Designing a minibinder for a halobacterial ArsR/SmtB transcription factor

The target is an ArsR/SmtB family transcription factor from Halobacteria, or possibly one domain of it, and the binder is an 81-residue miniprotein. None of these binders has been made or tested, so the structures and outcomes alike are computed predictions.

Target sequence: MTELPADEIFERHADLCQVLCNAKRQKMLYVLKDGERTVTDLAETTDIPQPTVSQHLRKMRDKGVVTKRTEGNRSYYTIRDDRLVEASMKIREVLFDTLEEEQTLGLEA

Starting design: SGLEELIAAIRRLMEEQMAEFRRQFAGKDTRDAALSFVLIGLTLLEQARLQGRTPEGRRRVLETARRIFERNAEAMAEDYR

Computed backbone of the complex, before any changes:
Amino acid sequence: MTELPADEIFERHADLCQVLCNAKRQKMLYVLKDGERTVTDLAETTDIPQPTVSQHLRKMRDKGVVTKRTEGNRSYYTIRDDRLVEASMKIREVLFDTLEEEQTLGLEA
Amino acid sequence: SGLEELIAAIRRLMEEQMAEFRRQFAGKDTRDAALSFVLIGLTLLEQARLQGRTPEGRRRVLETARRIFERNAEAMAEDYR
Repeated sequence: MTELPADEIFERHADLCQVLCNAKRQKMLYVLKDGERTVTDLAETTDIPQPTVSQHLRKMRDKGVVTKRTEGNRSYYTIRDDRLVEASMKIREVLFDTLEEEQTLGLEA
Repeated sequence: SGLEELIAAIRRLMEEQMAEFRRQFAGKDTRDAALSFVLIGLTLLEQARLQGRTPEGRRRVLETARRIFERNAEAMAEDYR
């Protein structure tokens, strides 16, 4: 007899899909794959304004994609699981494949 | 079958939400939002296959689908403001 997953797992999966479908958040995750960063580090590396970086980090933290640790006056963010970068890259691949297919076939609506 | 009807209802709900989002943000590139609705739809179809074999399971899955699509629409709208 196979146990069914809890309803919450499907809701959390949907939340992850939503969070990962954003180009700025994908860029931040790509930078974070190389190690923890402060908001200032992320803003400089991604060329995204610091208030915008902070807003997206909050969204990703609320959904369990990144974690924050505080040391002194600085907050450092890390990816909770490296597989989230892989998932983000797969989503981007789907988007690019769809665009390339539409351009090649001339089937854009 | 009851499962086939549930799957069709989820697909219709997804398509309705995508169409409404596209109207709300006409003139903008809404492809990220569209992809989010599709990926969420795939998750709900998996839930339907696992939990949609009884009438109560199908009801719960459909309630979940409505809630999740509405929440996704609101969250994606924040990204487009």

The starting design lays its second and third helices against the target. Helix 2 supplies mostly nonpolar contacts, from binder L35 and L39 around the target's C17, C21 and I91 to binder T43, Q47 and L50 around the target's F10. Helix 3 is more polar. Its R60, R67 and R71 pair with the target's D7, E11 and D15, while its E78 and D79 face the target's K59.

Each candidate makes one substitution in the reference, meaning the best design so far, and is compared with it. The starting design is the first reference.

1. Q47M strengthens predicted binding. The binder's glutamine, on helix 2, lies against the target's F10. Methionine keeps that contact and also reaches target D7, as does binder R60. A flexible, nonpolar side chain probably suits the aromatic ring better than an amide does. This candidate becomes the reference.

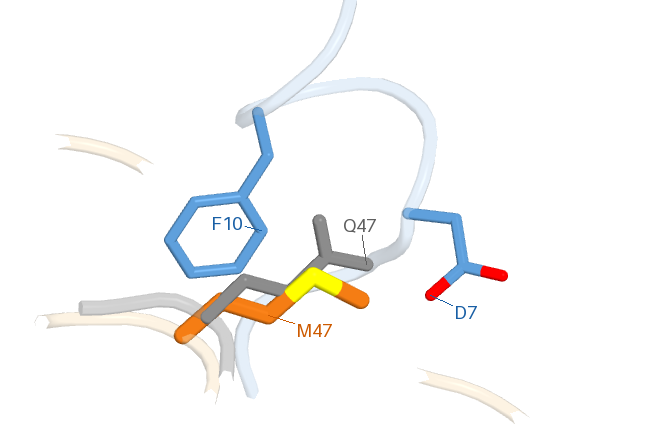
Q47M beside target D7 and F10, with the old side chain in gray, the new one in orange and the target's residues in blue. Here and below, any dashes link polar atoms that lie close in one sampled model; the description keeps to bonds found in a majority of the models.

2. R71K leaves predicted binding about the same. On helix 3, arginine forms salt bridges with the target's E11 and D15. Lysine keeps only the D15 pairing and sits near the target's like-charged K63. Elsewhere, binder L35 picks up target L95 and binder R60 slips off D7. Either positive residue seems adequate here, and the reference keeps arginine.

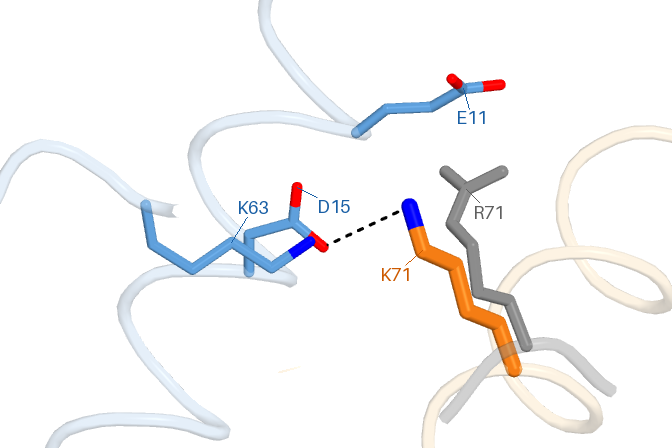
R71K with target E11, D15 and K63.

3. With T43V, predicted binding is stronger. This helix 2 threonine rests against the target's F10 and H13 and hydrogen bonds to the histidine. Valine has nearly the same shape, with a methyl in place of the hydroxyl, and still touches both rings. Nonpolar packing appears to be worth more here than the lost hydrogen bond. V43 joins M47 in the reference.

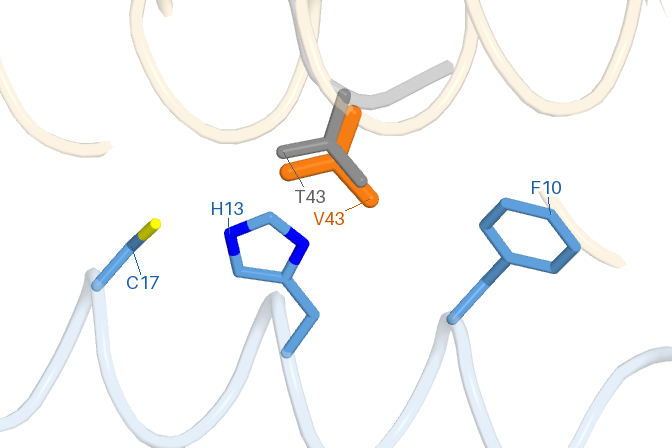
T43V with target F10, H13 and C17.

4. R60W makes predicted binding much weaker. In the current reference, this helix 3 arginine has no consistent contact with the target. Tryptophan settles against the target's A6 and D7, while binder M47 loses its contact with D7. The bulky ring may crowd this end of the interface, and it removes a positive charge near an acidic stretch of the target. R60 stays.

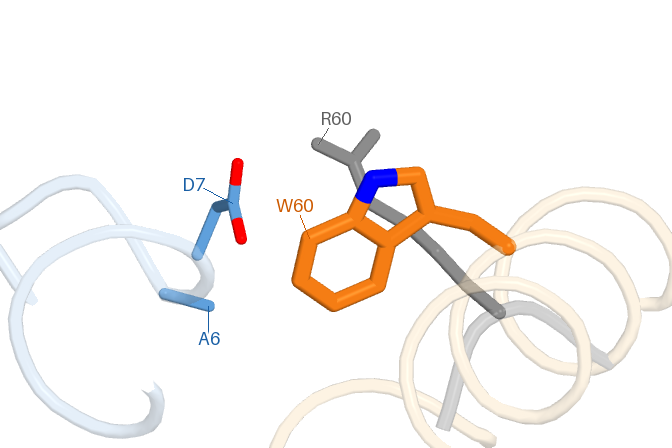
R60W with target A6 and D7.

5. Predicted binding is weaker with I40Y. The helix 2 isoleucine sits against the target's small A14. Tyrosine touches A14 and extends to Q18, but binder D32 comes away from target C21. The larger ring may nudge the helix out of its fit, and the reference keeps isoleucine.

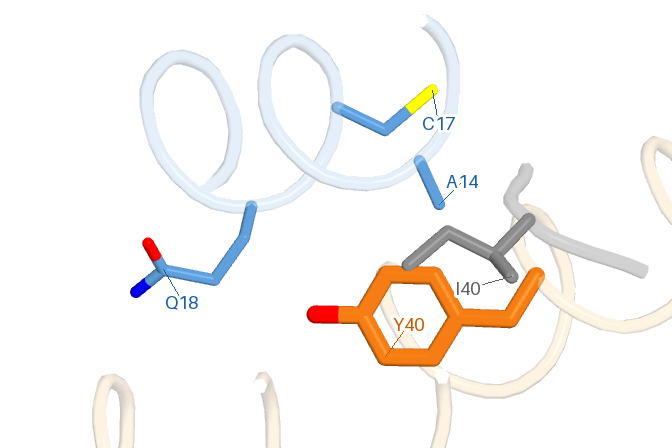
I40Y with target A14, C17 and Q18.

6. L39S weakens predicted binding. Leucine and serine both touch the target's C17 from helix 2, and the candidate gains a salt bridge between binder D32 and target R92. Serine is small and polar, however, so it likely covers this hydrophobic patch less well. Leucine is retained.

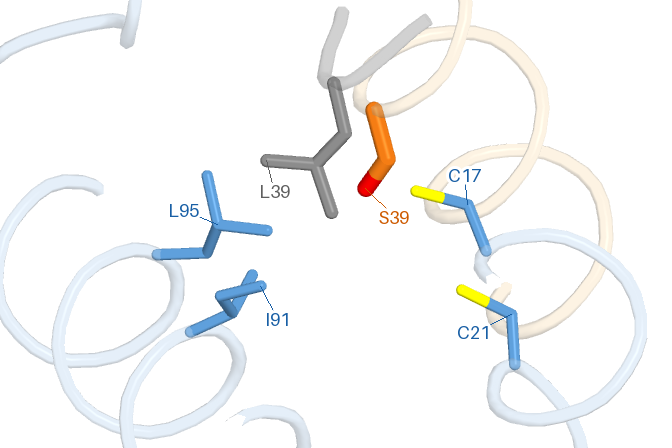
L39S with target C17, C21, I91 and L95.

7. D32K gives much weaker predicted binding. The aspartate, early in helix 2, lies against the target's C21 and hydrogen bonds to the backbone of A23. With lysine, the complex has no reliable modelled arrangement, so there are no new contacts to read. A plausible cause is that lysine cannot accept a hydrogen bond from a backbone NH as aspartate can. The reference is unchanged.

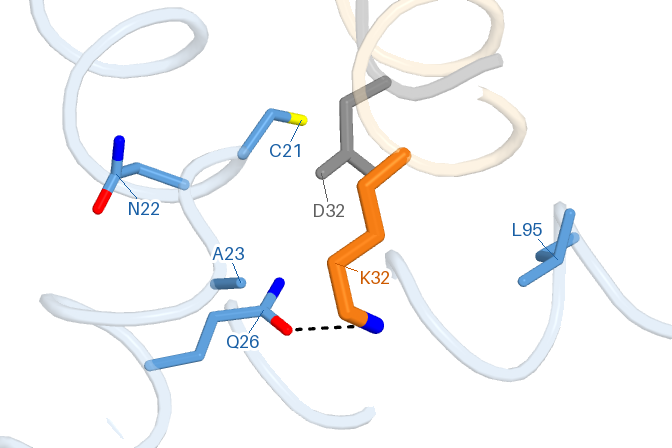
D32K with target C21, N22, A23, Q26 and L95.

8. For A75V, predicted binding is weaker. Alanine and valine both contact the target's Q18 from helix 3. Nearby, binder N72 trades packing against Q18 for a hydrogen bond to it, and binder M76 gains a contact with target C21. These shifts do not clearly explain the loss, though valine's branched side chain is less suited to a helix. Alanine stays.

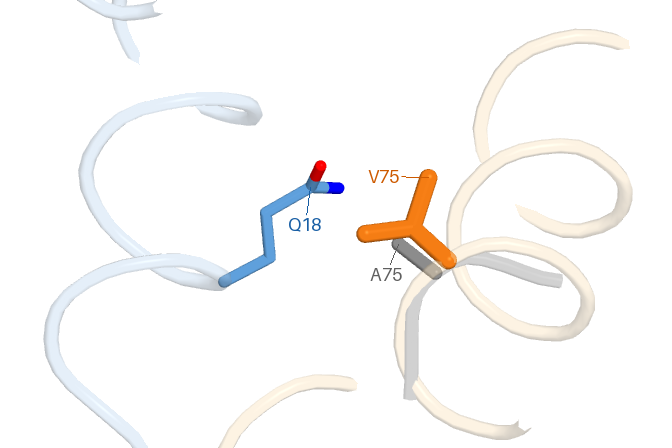
A75V with target Q18.

9. D32R weakens predicted binding sharply. Arginine lies against the target's N22 and A23 but lacks the aspartate's hydrogen bond to the A23 backbone, and binder L35 loses its contact with target C21. Together with the lysine result, this suggests that the site favors a short hydrogen bond acceptor over a long, positive side chain. D32 is kept.

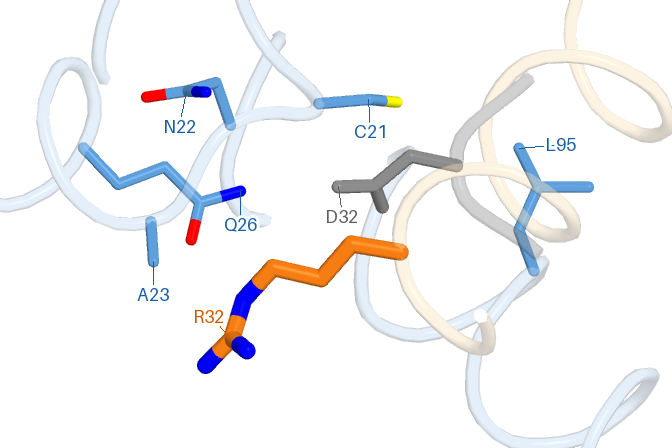
D32R with target C21, N22, A23, Q26 and L95.

10. S36A makes predicted binding stronger. Both residues sit against the target's C21, but alanine has no hydroxyl to bury and favors the helical shape of helix 2, either of which could help. Elsewhere, binder R31 gains a salt bridge with target E102, binder L35 touches V94 and binder N72 hydrogen bonds to D15, while binder A75 eases away from Q18. The reference now carries A36, V43 and M47.

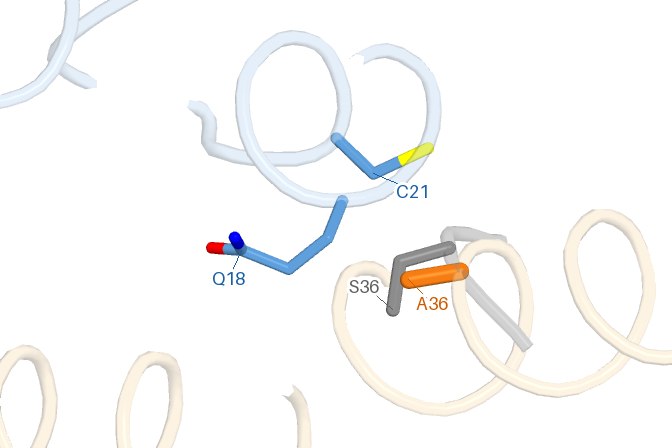
S36A with target Q18 and C21.

11. Predicted binding is far weaker with D79G. Near the end of helix 3, aspartate hydrogen bonds to the target's N22 and forms salt bridges with R25 and K59. Glycine holds none of these, and the more distant bridges from binder R31 to target E102 and binder R60 to target D7 also disappear. Although binder L39 gains target I91, the design seems to have lost an anchor. Aspartate remains.

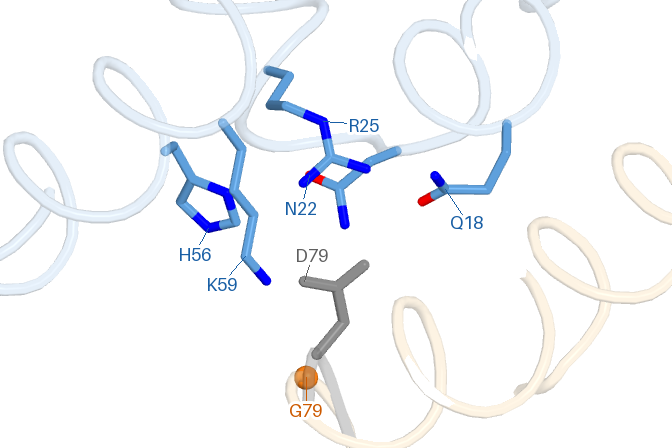
D79G with target Q18, N22, R25, H56 and K59.

12. N72H results in weaker predicted binding. From helix 3, asparagine hydrogen bonds to the target's D15 and Q18. Histidine presses against A14, D15 and Q18 but keeps only the hydrogen bond to D15. The compact amide, which can donate and accept at once, probably fits these polar partners better, and it stays in the reference.

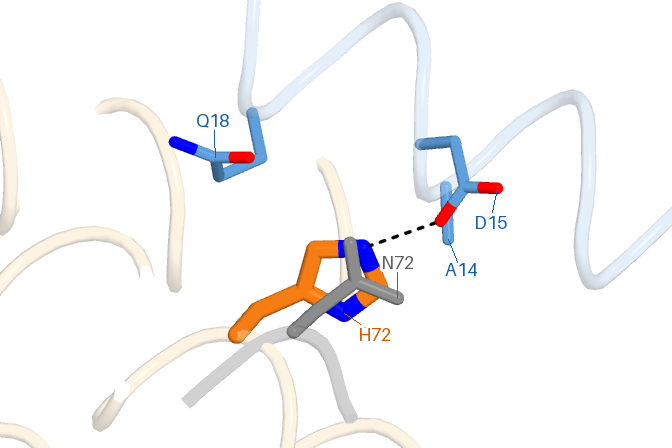
N72H with target A14, D15 and Q18.

13. M76R makes predicted binding much weaker. The helix 3 methionine rests on the target's Q18, which arginine only grazes. Binder N72 loses its hydrogen bond to Q18 and binder R60 its bridge to D7, though binder L39 gains target I91 and binder R71 pairs with E11. Poorer packing and a positive charge near the target's R25 may both contribute. Methionine is kept.

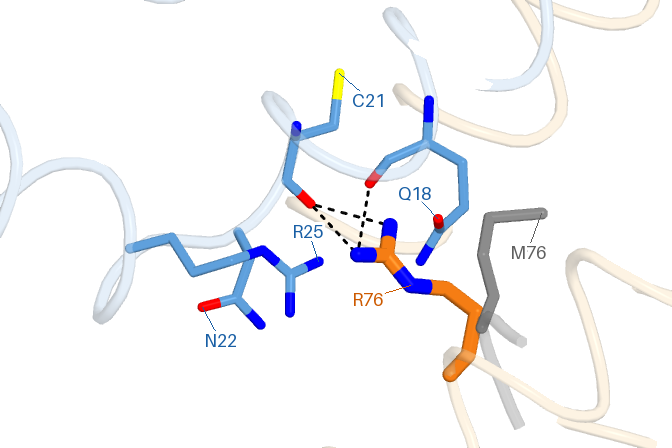
M76R with target Q18, C21, N22 and R25.

14. L50A has little effect on predicted binding. Alanine still touches the target's F10 from helix 2, as leucine does, and binder L39 gains a contact with target I91. The extra bulk of leucine appears dispensable, perhaps because binder V43, E46 and M47 also cover the ring. With no clear gain, the reference keeps L50.

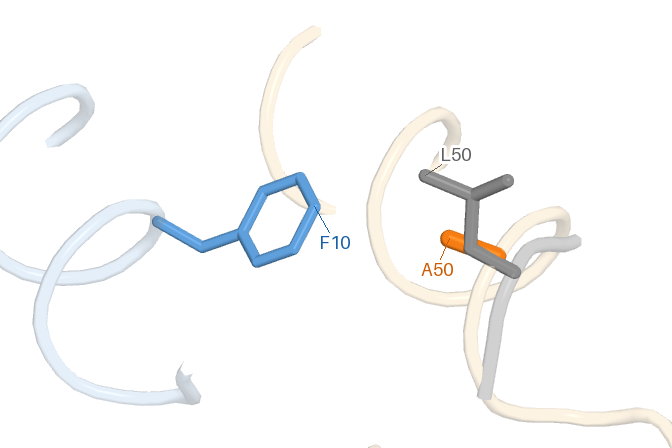
L50A with target F10.

15. A75V, this time in the reference that carries A36, gives weaker predicted binding. Here the binder's alanine only brushes the target's Q18 and K59, and valine only brushes Q18. Such faint contacts explain little, but the same result in both backgrounds fits a preference for the smaller, helix-friendly residue. A75 is retained.

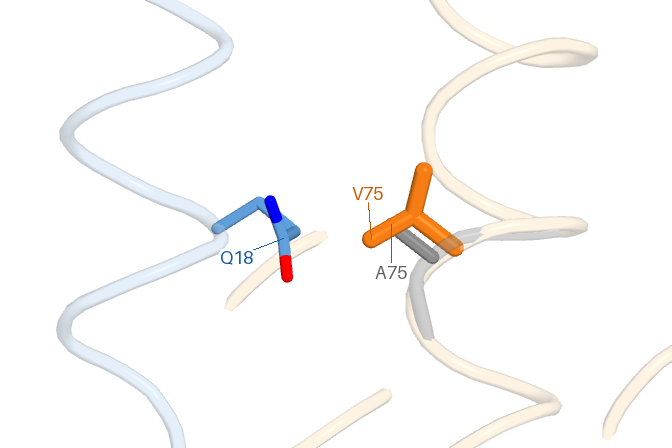
A75V with target Q18.

16. With G27E, predicted binding is essentially unchanged. The position lies in a binder loop, where neither glycine nor glutamate makes lasting contact with the target. The salt bridge between binder R31 and target E102 drops out at no evident cost, which suggests it is a minor contributor. The reference keeps glycine.

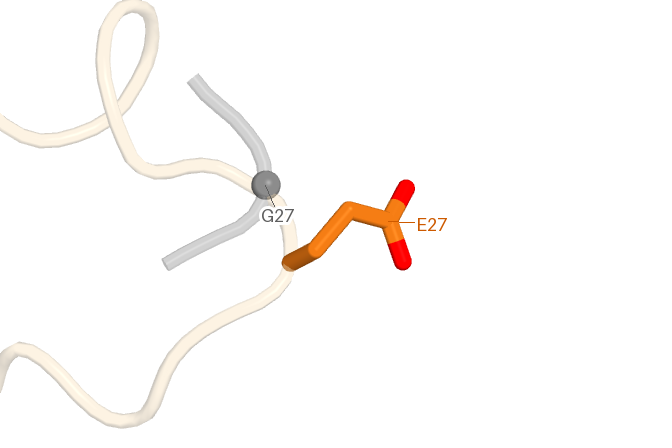
G27E, with no target residue close enough to be drawn.

17. D79Q leads to much weaker predicted binding. The candidate has no dependable modelled placement on the target, so its contacts are unknown. Glutamine can form hydrogen bonds, but it is longer than aspartate and lacks the charge that pairs with the target's R25 and K59. Polarity alone does not seem to be enough, and D79 stays.

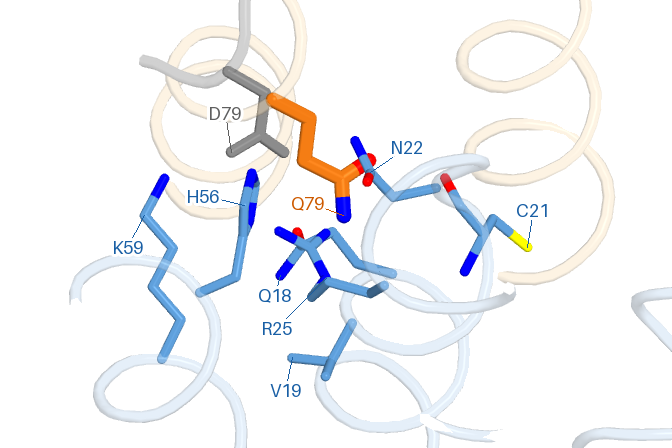
D79Q laid onto the reference's pose, with target residues including N22, R25 and K59.

18. Predicted binding is much weaker with D79Y. Tyrosine puts a large, neutral ring in place of the aspartate that engages the target's N22, R25 and K59, and no trustworthy arrangement of the complex emerges. Glycine, glutamine and tyrosine differ widely in size, so the missing negative charge is the likeliest common cause. The reference keeps D79.

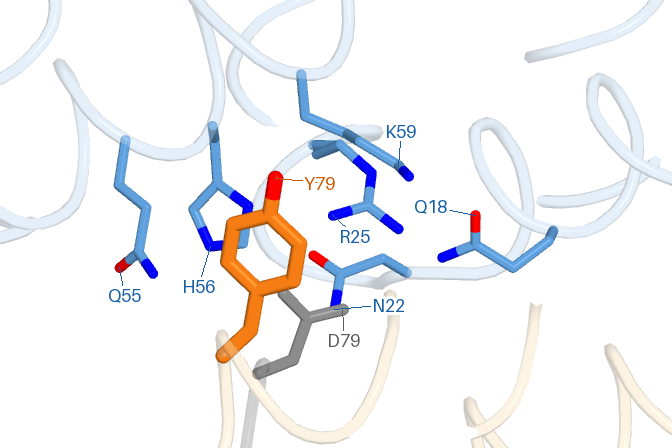
D79Y with target residues including N22, R25 and K59.

The best design overall is candidate 10, which combines S36A, T43V and Q47M. Its predicted binding is much stronger than that of the starting design, and its interface is modelled with confidence.

Final design: SGLEELIAAIRRLMEEQMAEFRRQFAGKDTRDAALAFVLIGLVLLEMARLQGRTPEGRRRVLETARRIFERNAEAMAEDYR

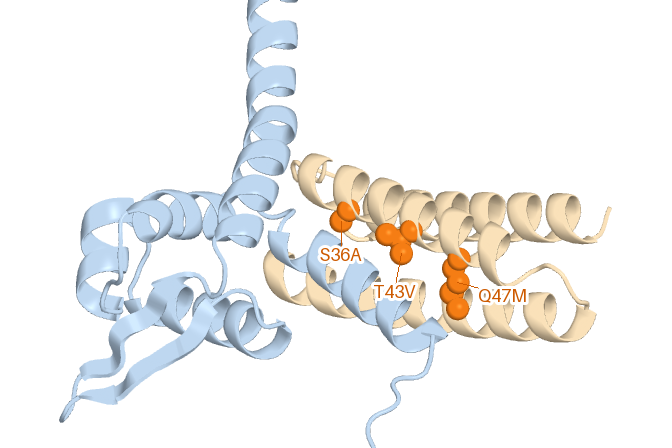
The whole final complex, with the target in pale blue, the binder in pale orange and the side chains that differ from the start as orange spheres.

Against this target, the predictions favor a nonpolar, closely fitting face on binder helix 2. That means alanine at 36 against the target's C21, leucine at 39 on C17, isoleucine at 40 on A14, valine at 43 against F10 and H13, and methionine at 47 beside F10. Polar residues at 36, 39, 43 and 47 do less well, as does a bulky tyrosine at 40. Position 50 accepts either leucine or alanine.

Around that face, the predictions favor specific polar partners. Binder D32 meets the backbone of target A23, binder D79 engages N22, R25 and K59, and binder N72 hydrogen bonds to D15 and Q18. Methionine suits position 76 against Q18, and alanine suits 75. Arginine at 60 faces the target's D7, and either arginine or lysine at 71 serves D15. The changes most worth avoiding, by their predicted cost, are a positive charge at 32 or 76, tryptophan at 60 and loss of the acidic side chain at 79.